Researcher: The target is a bacterial UDP-3-O-(3-hydroxymyristoyl)glucosamine N-acyltransferase: MPQVGIAVLEDDVEIGSNSCVDRATTGRTVVGRGTKLDNMVQVGHNVRIGAHCVISGHTGIAGSCTIGNGVAIGGFVGIGDHLKVGDGARIGGKAGITRDVPAGATVFGTPAIDIKESFRLFAALRKLPELLRRVSLLEKKMGSGDNQE

The starting design is a 70-residue minibinder: GRRYIAKLTIRKKPNGRLDVTLKFVDSPRVDRFEFGSEKTARRYLRKKYGVKDIDEALDSGKPVLIEVVQ

Backbone model:
Amino acid sequence: MPQVGIAVLEDDVEIGSNSCVDRATTGRTVVGRGTKLDNMVQVGHNVRIGAHCVISGHTGIAGSCTIGNGVAIGGFVGIGDHLKVGDGARIGGKAGITRDVPAGATVFGTPAIDIKESFRLFAALRKLPELLRRVSLLEKKMGSGDNQE
Amino acid sequence: GRRYIAKLTIRKKPNGRLDVTLKFVDSPRVDRFEFGSEKTARRYLRKKYGVKDIDEALDSGKPVLIEVVQ
């Protein structure tokens, strides 16, 4: 069969150095109006990116993803194949995206979770050594058969 | 950069959109694009292929041999 897939770059698209927009296997790979790809961004085959997105460097978007309008993606993000990122979503740098991102969501981390949940987790992680020590002390009190406090 | 020879074909469409084909000589490689405007096409082709001037292909509608630098 002849090669029939194309890459479509809409008006005012900017694409950084060493960034690649793969053609579709059939049909179209699309970068929407006003979207800016920084350096070293990989856009996989049959990806559709909406208008006015900003995608930071070293981010890779696997094949057949749909990225909505007005999406902001940080650097060193990996987006798995066949995923949908809704309009207005924000993806923090180094996030690993393994499932759909709802419209308007802000996600961060690996795996990506809501940004408020992520910050709570990191805050707890910083306290984890102290918490483990406190639990150990409580266990010693209980192991002595004494619940006096 | 690595140098190649390709046939550049440009078809102007309504509303200023462009269909662009780069058919490489000496290989089966064909790169196809649709651009939303001439401005976007010129920027992309210069940056990714080292193509400084598309006017002959654009004005003629015929395939034009060009040097590609990547």

How does it sit?

Modeller: All structures and outcomes here are computed predictions, not measurements. The binder's third strand pairs with a target strand, with binder R32, E34 and G36 making backbone hydrogen bonds to target A7 and L9. Its first helix lays Y44 on target L9 and I15, while K47 and K48 reach the backbone of the target's I15 to S19 loop. Binder R17 forms a salt bridge with target E10.

Researcher: Does F to W at position 35 improve predicted binding?

Modeller: No, it makes it far worse. Binder F35, on the pairing strand, rests against target L9, whereas the tryptophan variant has no reliable pose. The larger ring may not fit. The starting design remains the template, our best so far.

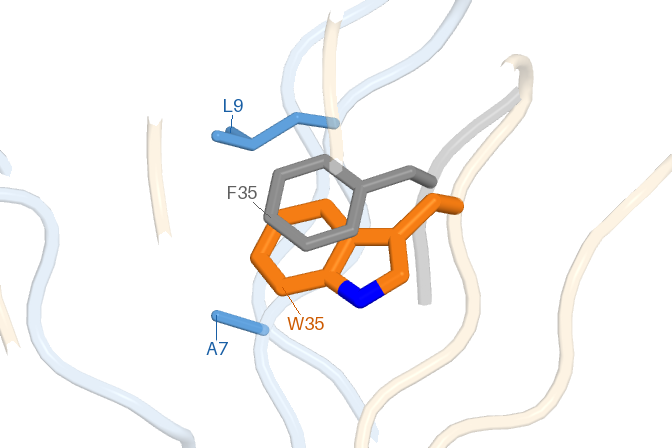
F to W at position 35 beside target A7 and L9, with the old side chain gray, the new one orange and target residues blue. Throughout, dashed lines are the polar contacts of just the one model drawn; the discussion ignores those that don't recur across predictions.

Researcher: Is predicted binding preserved with G to R at position 36 and K to N at position 48?

Modeller: No, it falls sharply, and the model cannot place the binder with confidence. Binder G36 bonds to the backbone of target L9, and K48 to that of target G16 and S19. Either substitution could be responsible, and neither is kept.

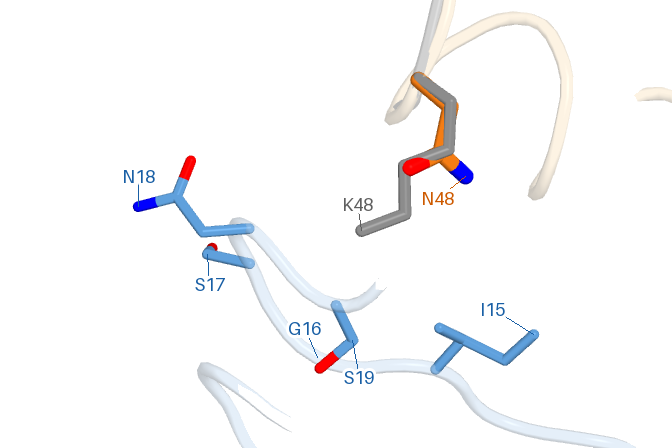
K to N at position 48, laid onto the earlier design's pose, with target I15 through S19.

Researcher: Is S to K at position 37 predicted to improve on the template?

Modeller: No, it is a large step backward, with no dependable pose. Binder S37, in the loop after the pairing strand, hydrogen-bonds to target D11. Lysine complements that charge, but probably cannot reproduce serine's short-range geometry.

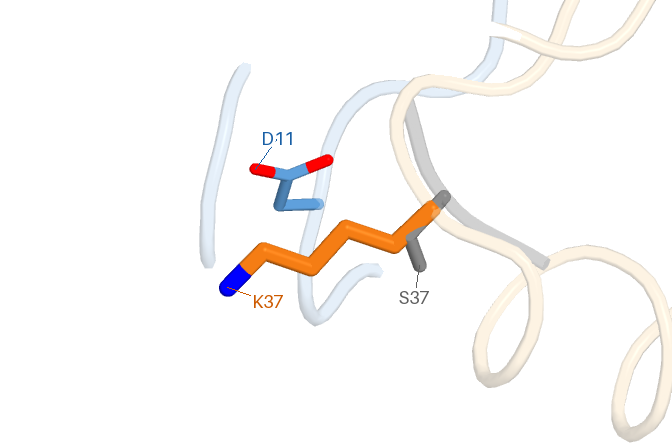
S to K at position 37 beside target D11.

Researcher: Do V to Y at position 30, G to Y at 36, S to R at 37 and K to T at 47 help?

Modeller: No, predicted binding is far worse. The original residues bond to target R23, L9, D11 and I15 respectively, and the variant has no settled placement. Crowding in the binder's loop is plausible, but no substitution is isolated.

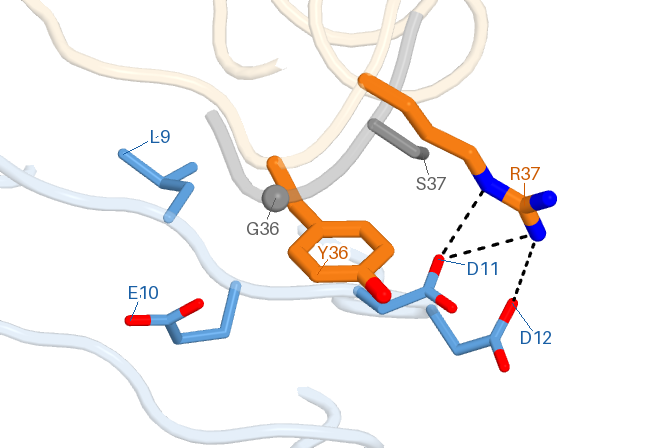
G to Y at position 36 and S to R at 37, with target L9 through D12.

Researcher: Does binding hold up with F to L at position 35?

Modeller: No, it is predicted to drop steeply, leaving the pose uncertain. Leucine is hydrophobic too, but smaller and branched. Since tryptophan also fares badly, the spot beside target L9 seems to need phenylalanine's particular size and shape.

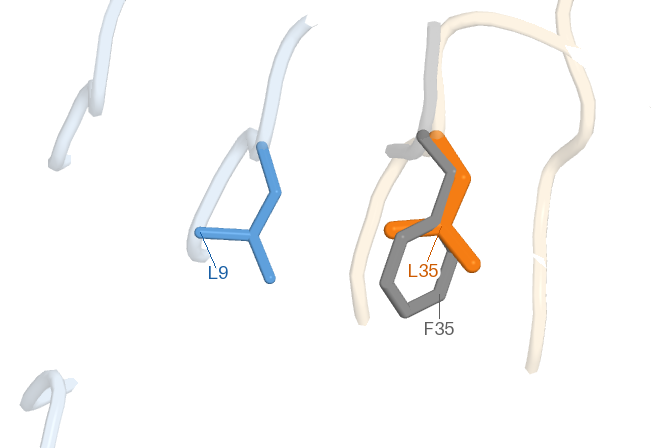
F to L at position 35 beside target L9.

Researcher: Is K to H at position 48 expected to beat the template?

Modeller: Yes, it is a predicted improvement and becomes the template. Both side chains lie against target I15, but histidine bonds to the I15 backbone where lysine reaches target G16 and S19. A compact, less flexible ring may combine packing and hydrogen bonding more effectively there.

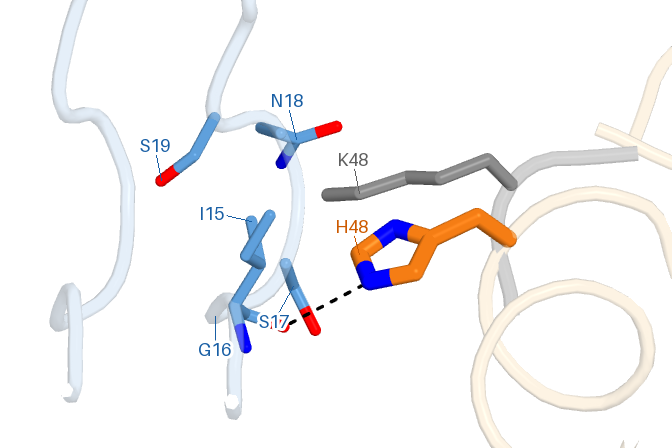
K to H at position 48 with target I15 through S19.

Researcher: Does K to Q at position 12 improve predicted binding?

Modeller: No, it is roughly neutral and is not kept. Neither residue makes lasting contact with the target from the binder's first strand, so this charge seems to matter little.

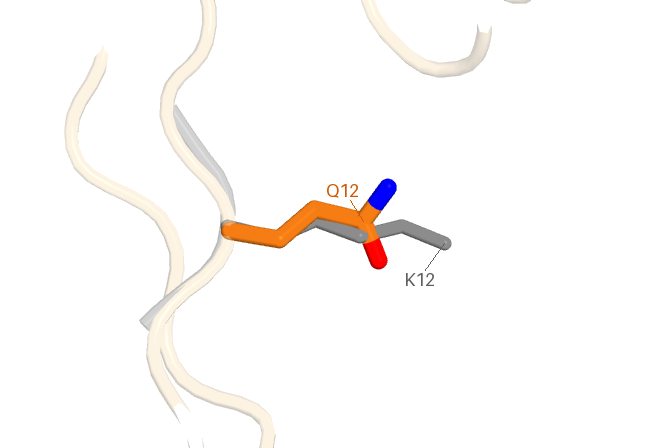
K to Q at position 12, with no target residue close enough to draw.

Researcher: Is predicted binding preserved with R to F at position 32?

Modeller: No, it is greatly reduced, and no convincing pose emerges. In the template, binder R32 pairs with target A7, lies along target I6 and hydrogen-bonds to the backbone of target V4. Phenylalanine offers packing surface but lacks arginine's flexible reach and polar tip, which may explain the loss.

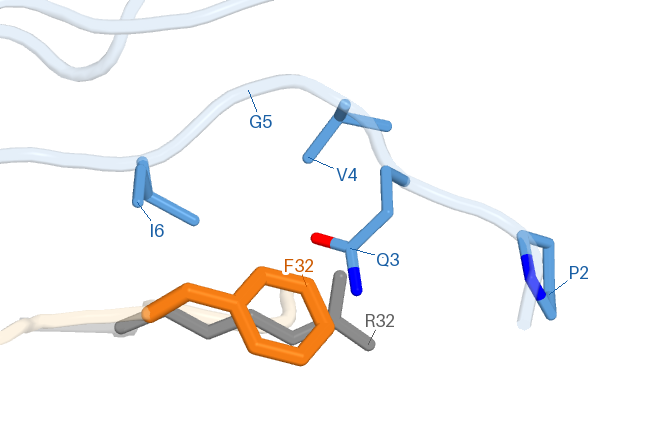
R to F at position 32 with target P2 through I6.

Researcher: Would K to I at position 47 improve on the template?

Modeller: No, it is a predicted step backward. Binder K47 bonds to the backbone of target I15 and rests on target G16, while isoleucine only grazes I15. That exposed backbone apparently suits a long hydrogen-bond donor.

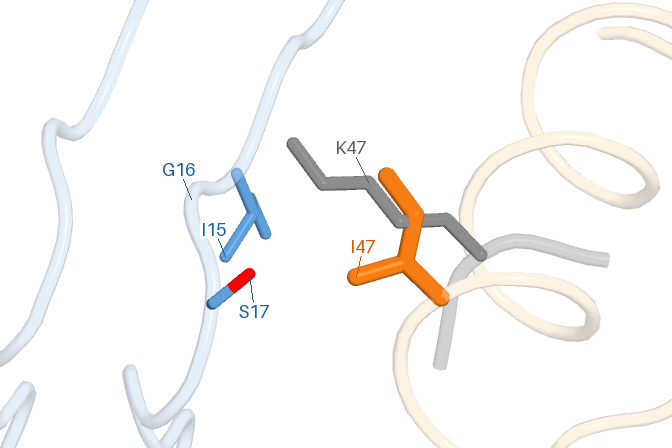
K to I at position 47 with target I15, G16 and S17.

Researcher: Do K to R at position 13, D to K at 26, K to R at 39 and D to R at 59 improve binding?

Modeller: No, the prediction is about level, so the template stands. Binder R39, on the first helix, gains a salt bridge with target D12, while the other positions stay out of steady contact. An exposed charge pair may add little because water competes for both partners.

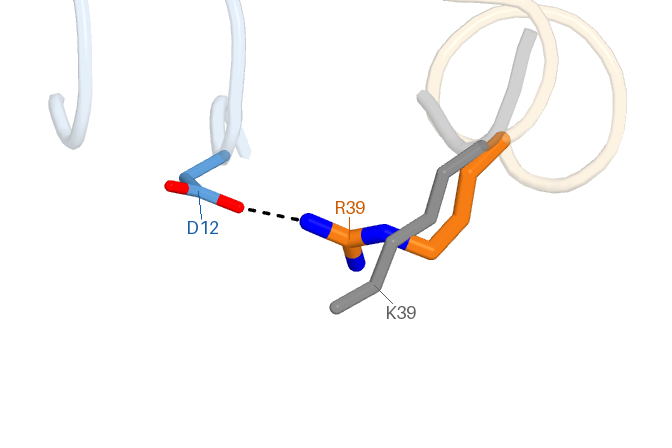
K to R at position 39 beside target D12.

Researcher: Is predicted binding preserved with D to E at position 31 and G to A at 36?

Modeller: Preserved and improved, and both enter the template. Binder A36 keeps the backbone bond to target L9 and adds packing against target E10 and D11. Binder E31 only brushes target R23, giving up the salt bridge D31 makes. Binder R32 also comes near the like charge of R23, and binder T40 loses its bond to target D12. Alanine's methyl group is a plausible source of the gain, though this round cannot separate the substitutions.

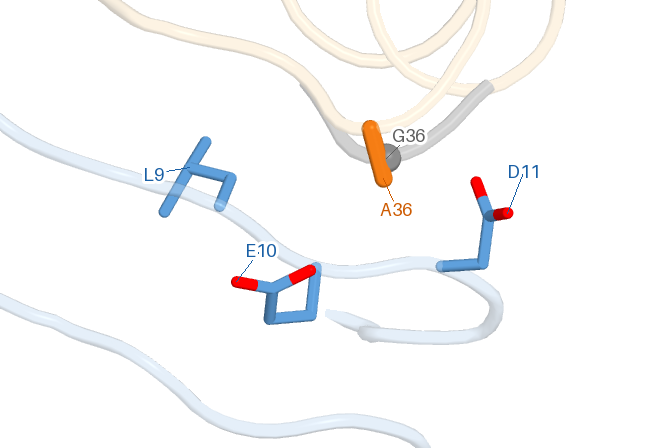
G to A at position 36 with target L9, E10 and D11.

Researcher: Do E to Q at position 34, F to G at 35, T to I at 40 and H to K at 48 together beat the template?

Modeller: No, they are predicted to be far worse, with no trustworthy pose. They remove binder E34's charge opposite target R28, F35's ring on target L9, T40's hydroxyl at target D11 and H48's ring on target I15. Earlier rounds make position 35 a suspect, but all could contribute.

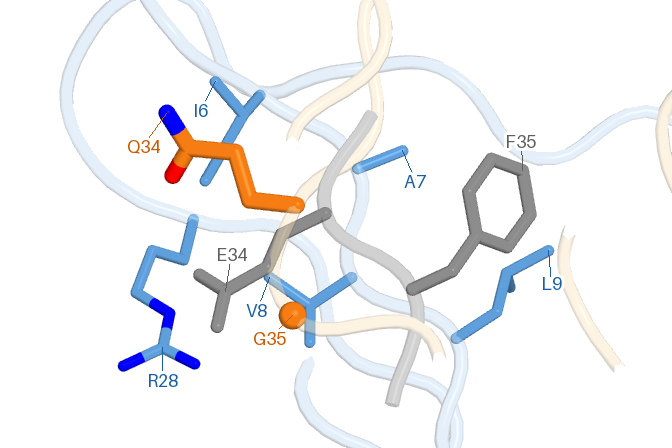
E to Q at position 34 and F to G at 35, laid onto the earlier design's pose, with target I6 through L9 and R28.

Researcher: Do A to V at position 6, D to N at 26, P to K at 28 and V to I at 68 improve predicted binding?

Modeller: Yes, and all are carried forward. None of these binder positions touches the target steadily, before or after, although binder R43 gains a salt bridge with target E14. The larger hydrophobic residues on the strands might firm up the binder's fold, but the contacts do not establish a cause.

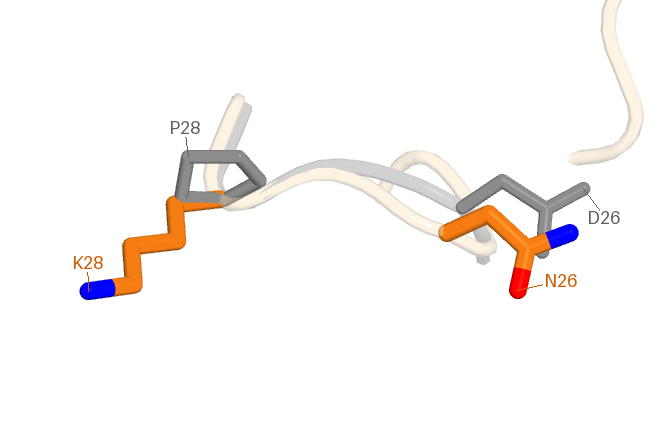
P to K at position 28 and D to N at 26, with no target residue close enough to draw.

Researcher: Is predicted binding preserved with R to K at position 17?

Modeller: No, it is much reduced, so arginine stays. Both residues form the salt bridge from the binder's second strand to target E10, while binder R43 loses its bridge to target E14. Arginine's broader charged group may matter, but the contacts hardly explain so large a drop.

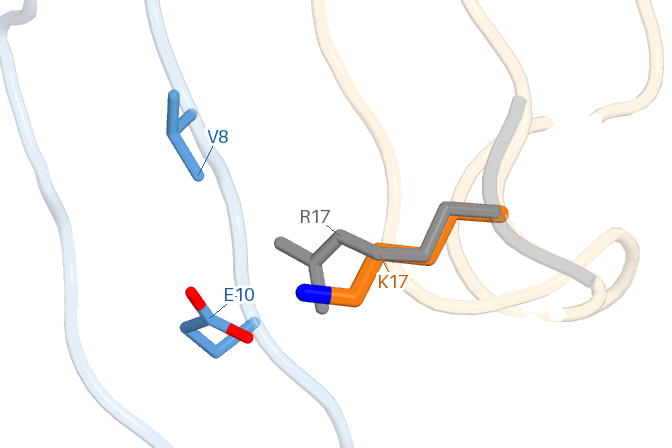
R to K at position 17 with target V8 and E10.

Researcher: Are N to D at position 26, A to G at 36, H to Q at 48 and I to V at 68 an improvement?

Modeller: No, they are a predicted setback and are dropped. Binder G36 loses alanine's packing on target E10 and D11. Binder Q48 bonds to the backbone of target I15 and G16 but lacks histidine's packing, and binder R32 comes off target R23. Binder S37 gains a backbone bond to target D11, and positions 26 and 68 remain out of contact. Close packing may count for more than extra hydrogen bonds here, though no substitution is isolated.

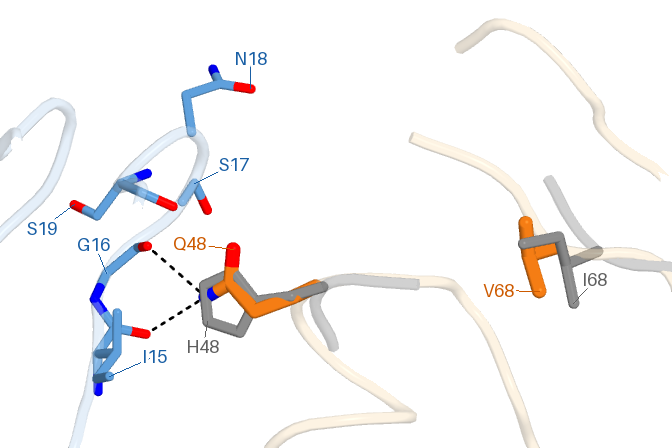
H to Q at position 48 and I to V at 68, with target I15 through S19.

Researcher: Does P to E at position 14 improve predicted binding?

Modeller: No, it is roughly neutral and is not kept. This binder loop position has no stable target contact either way. Binder R43's bridge to target E14 disappears without evident cost, suggesting it is dispensable.

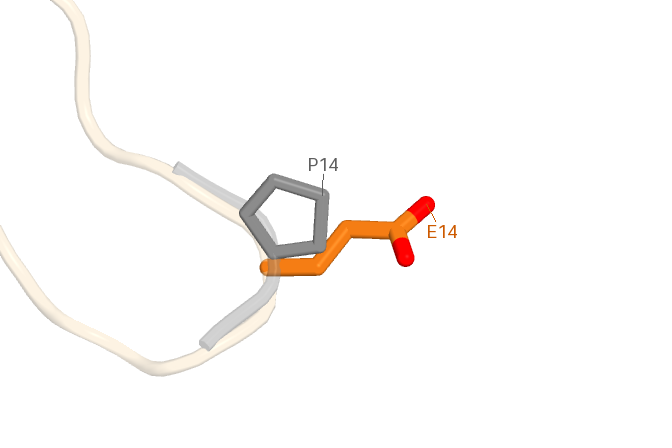
P to E at position 14, with no target residue close enough to draw.

Researcher: Which design is best overall?

Modeller: The one carrying V6, N26, K28, E31, A36, H48 and I68: GRRYIVKLTIRKKPNGRLDVTLKFVNSKRVERFEFASEKTARRYLRKHYGVKDIDEALDSGKPVLIEIVQ

Its predicted binding is far better than the starting design's, and its interface is modelled with confidence.

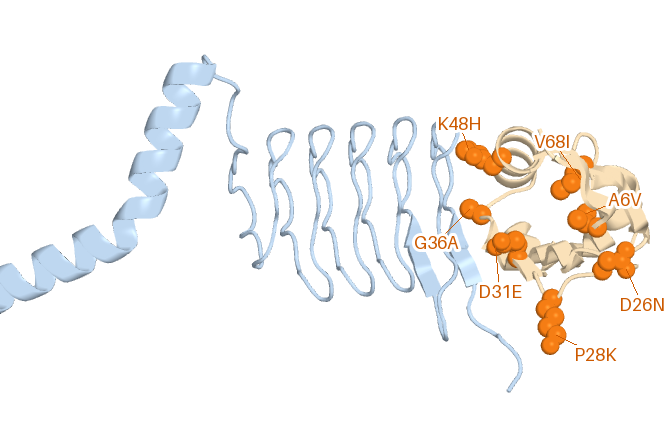
The final complex, with the target pale blue, the binder pale orange and side chains that differ from the start as orange spheres.

Researcher: What does this target want from a binder?

Modeller: The predictions favor a strand paired with target A7 and L9, carrying a long polar arginine at binder position 32 and phenylalanine at 35, with E34 facing target R28. In the following loop they favor small residues, apparently alanine at 36 and serine at 37, against target E10 and D11. Along the helix, Y44 covers target L9 and I15, and the I15 backbone is best served by lysine at 47 and histidine at 48. Arginine is preferred at 17, opposite target E10.

They argue against resizing the binder's F35, putting long or bulky side chains at 36 or 37, and making 32 or 47 hydrophobic. Extra peripheral salt bridges offer little predicted gain, and even a swap that preserves charge can be costly.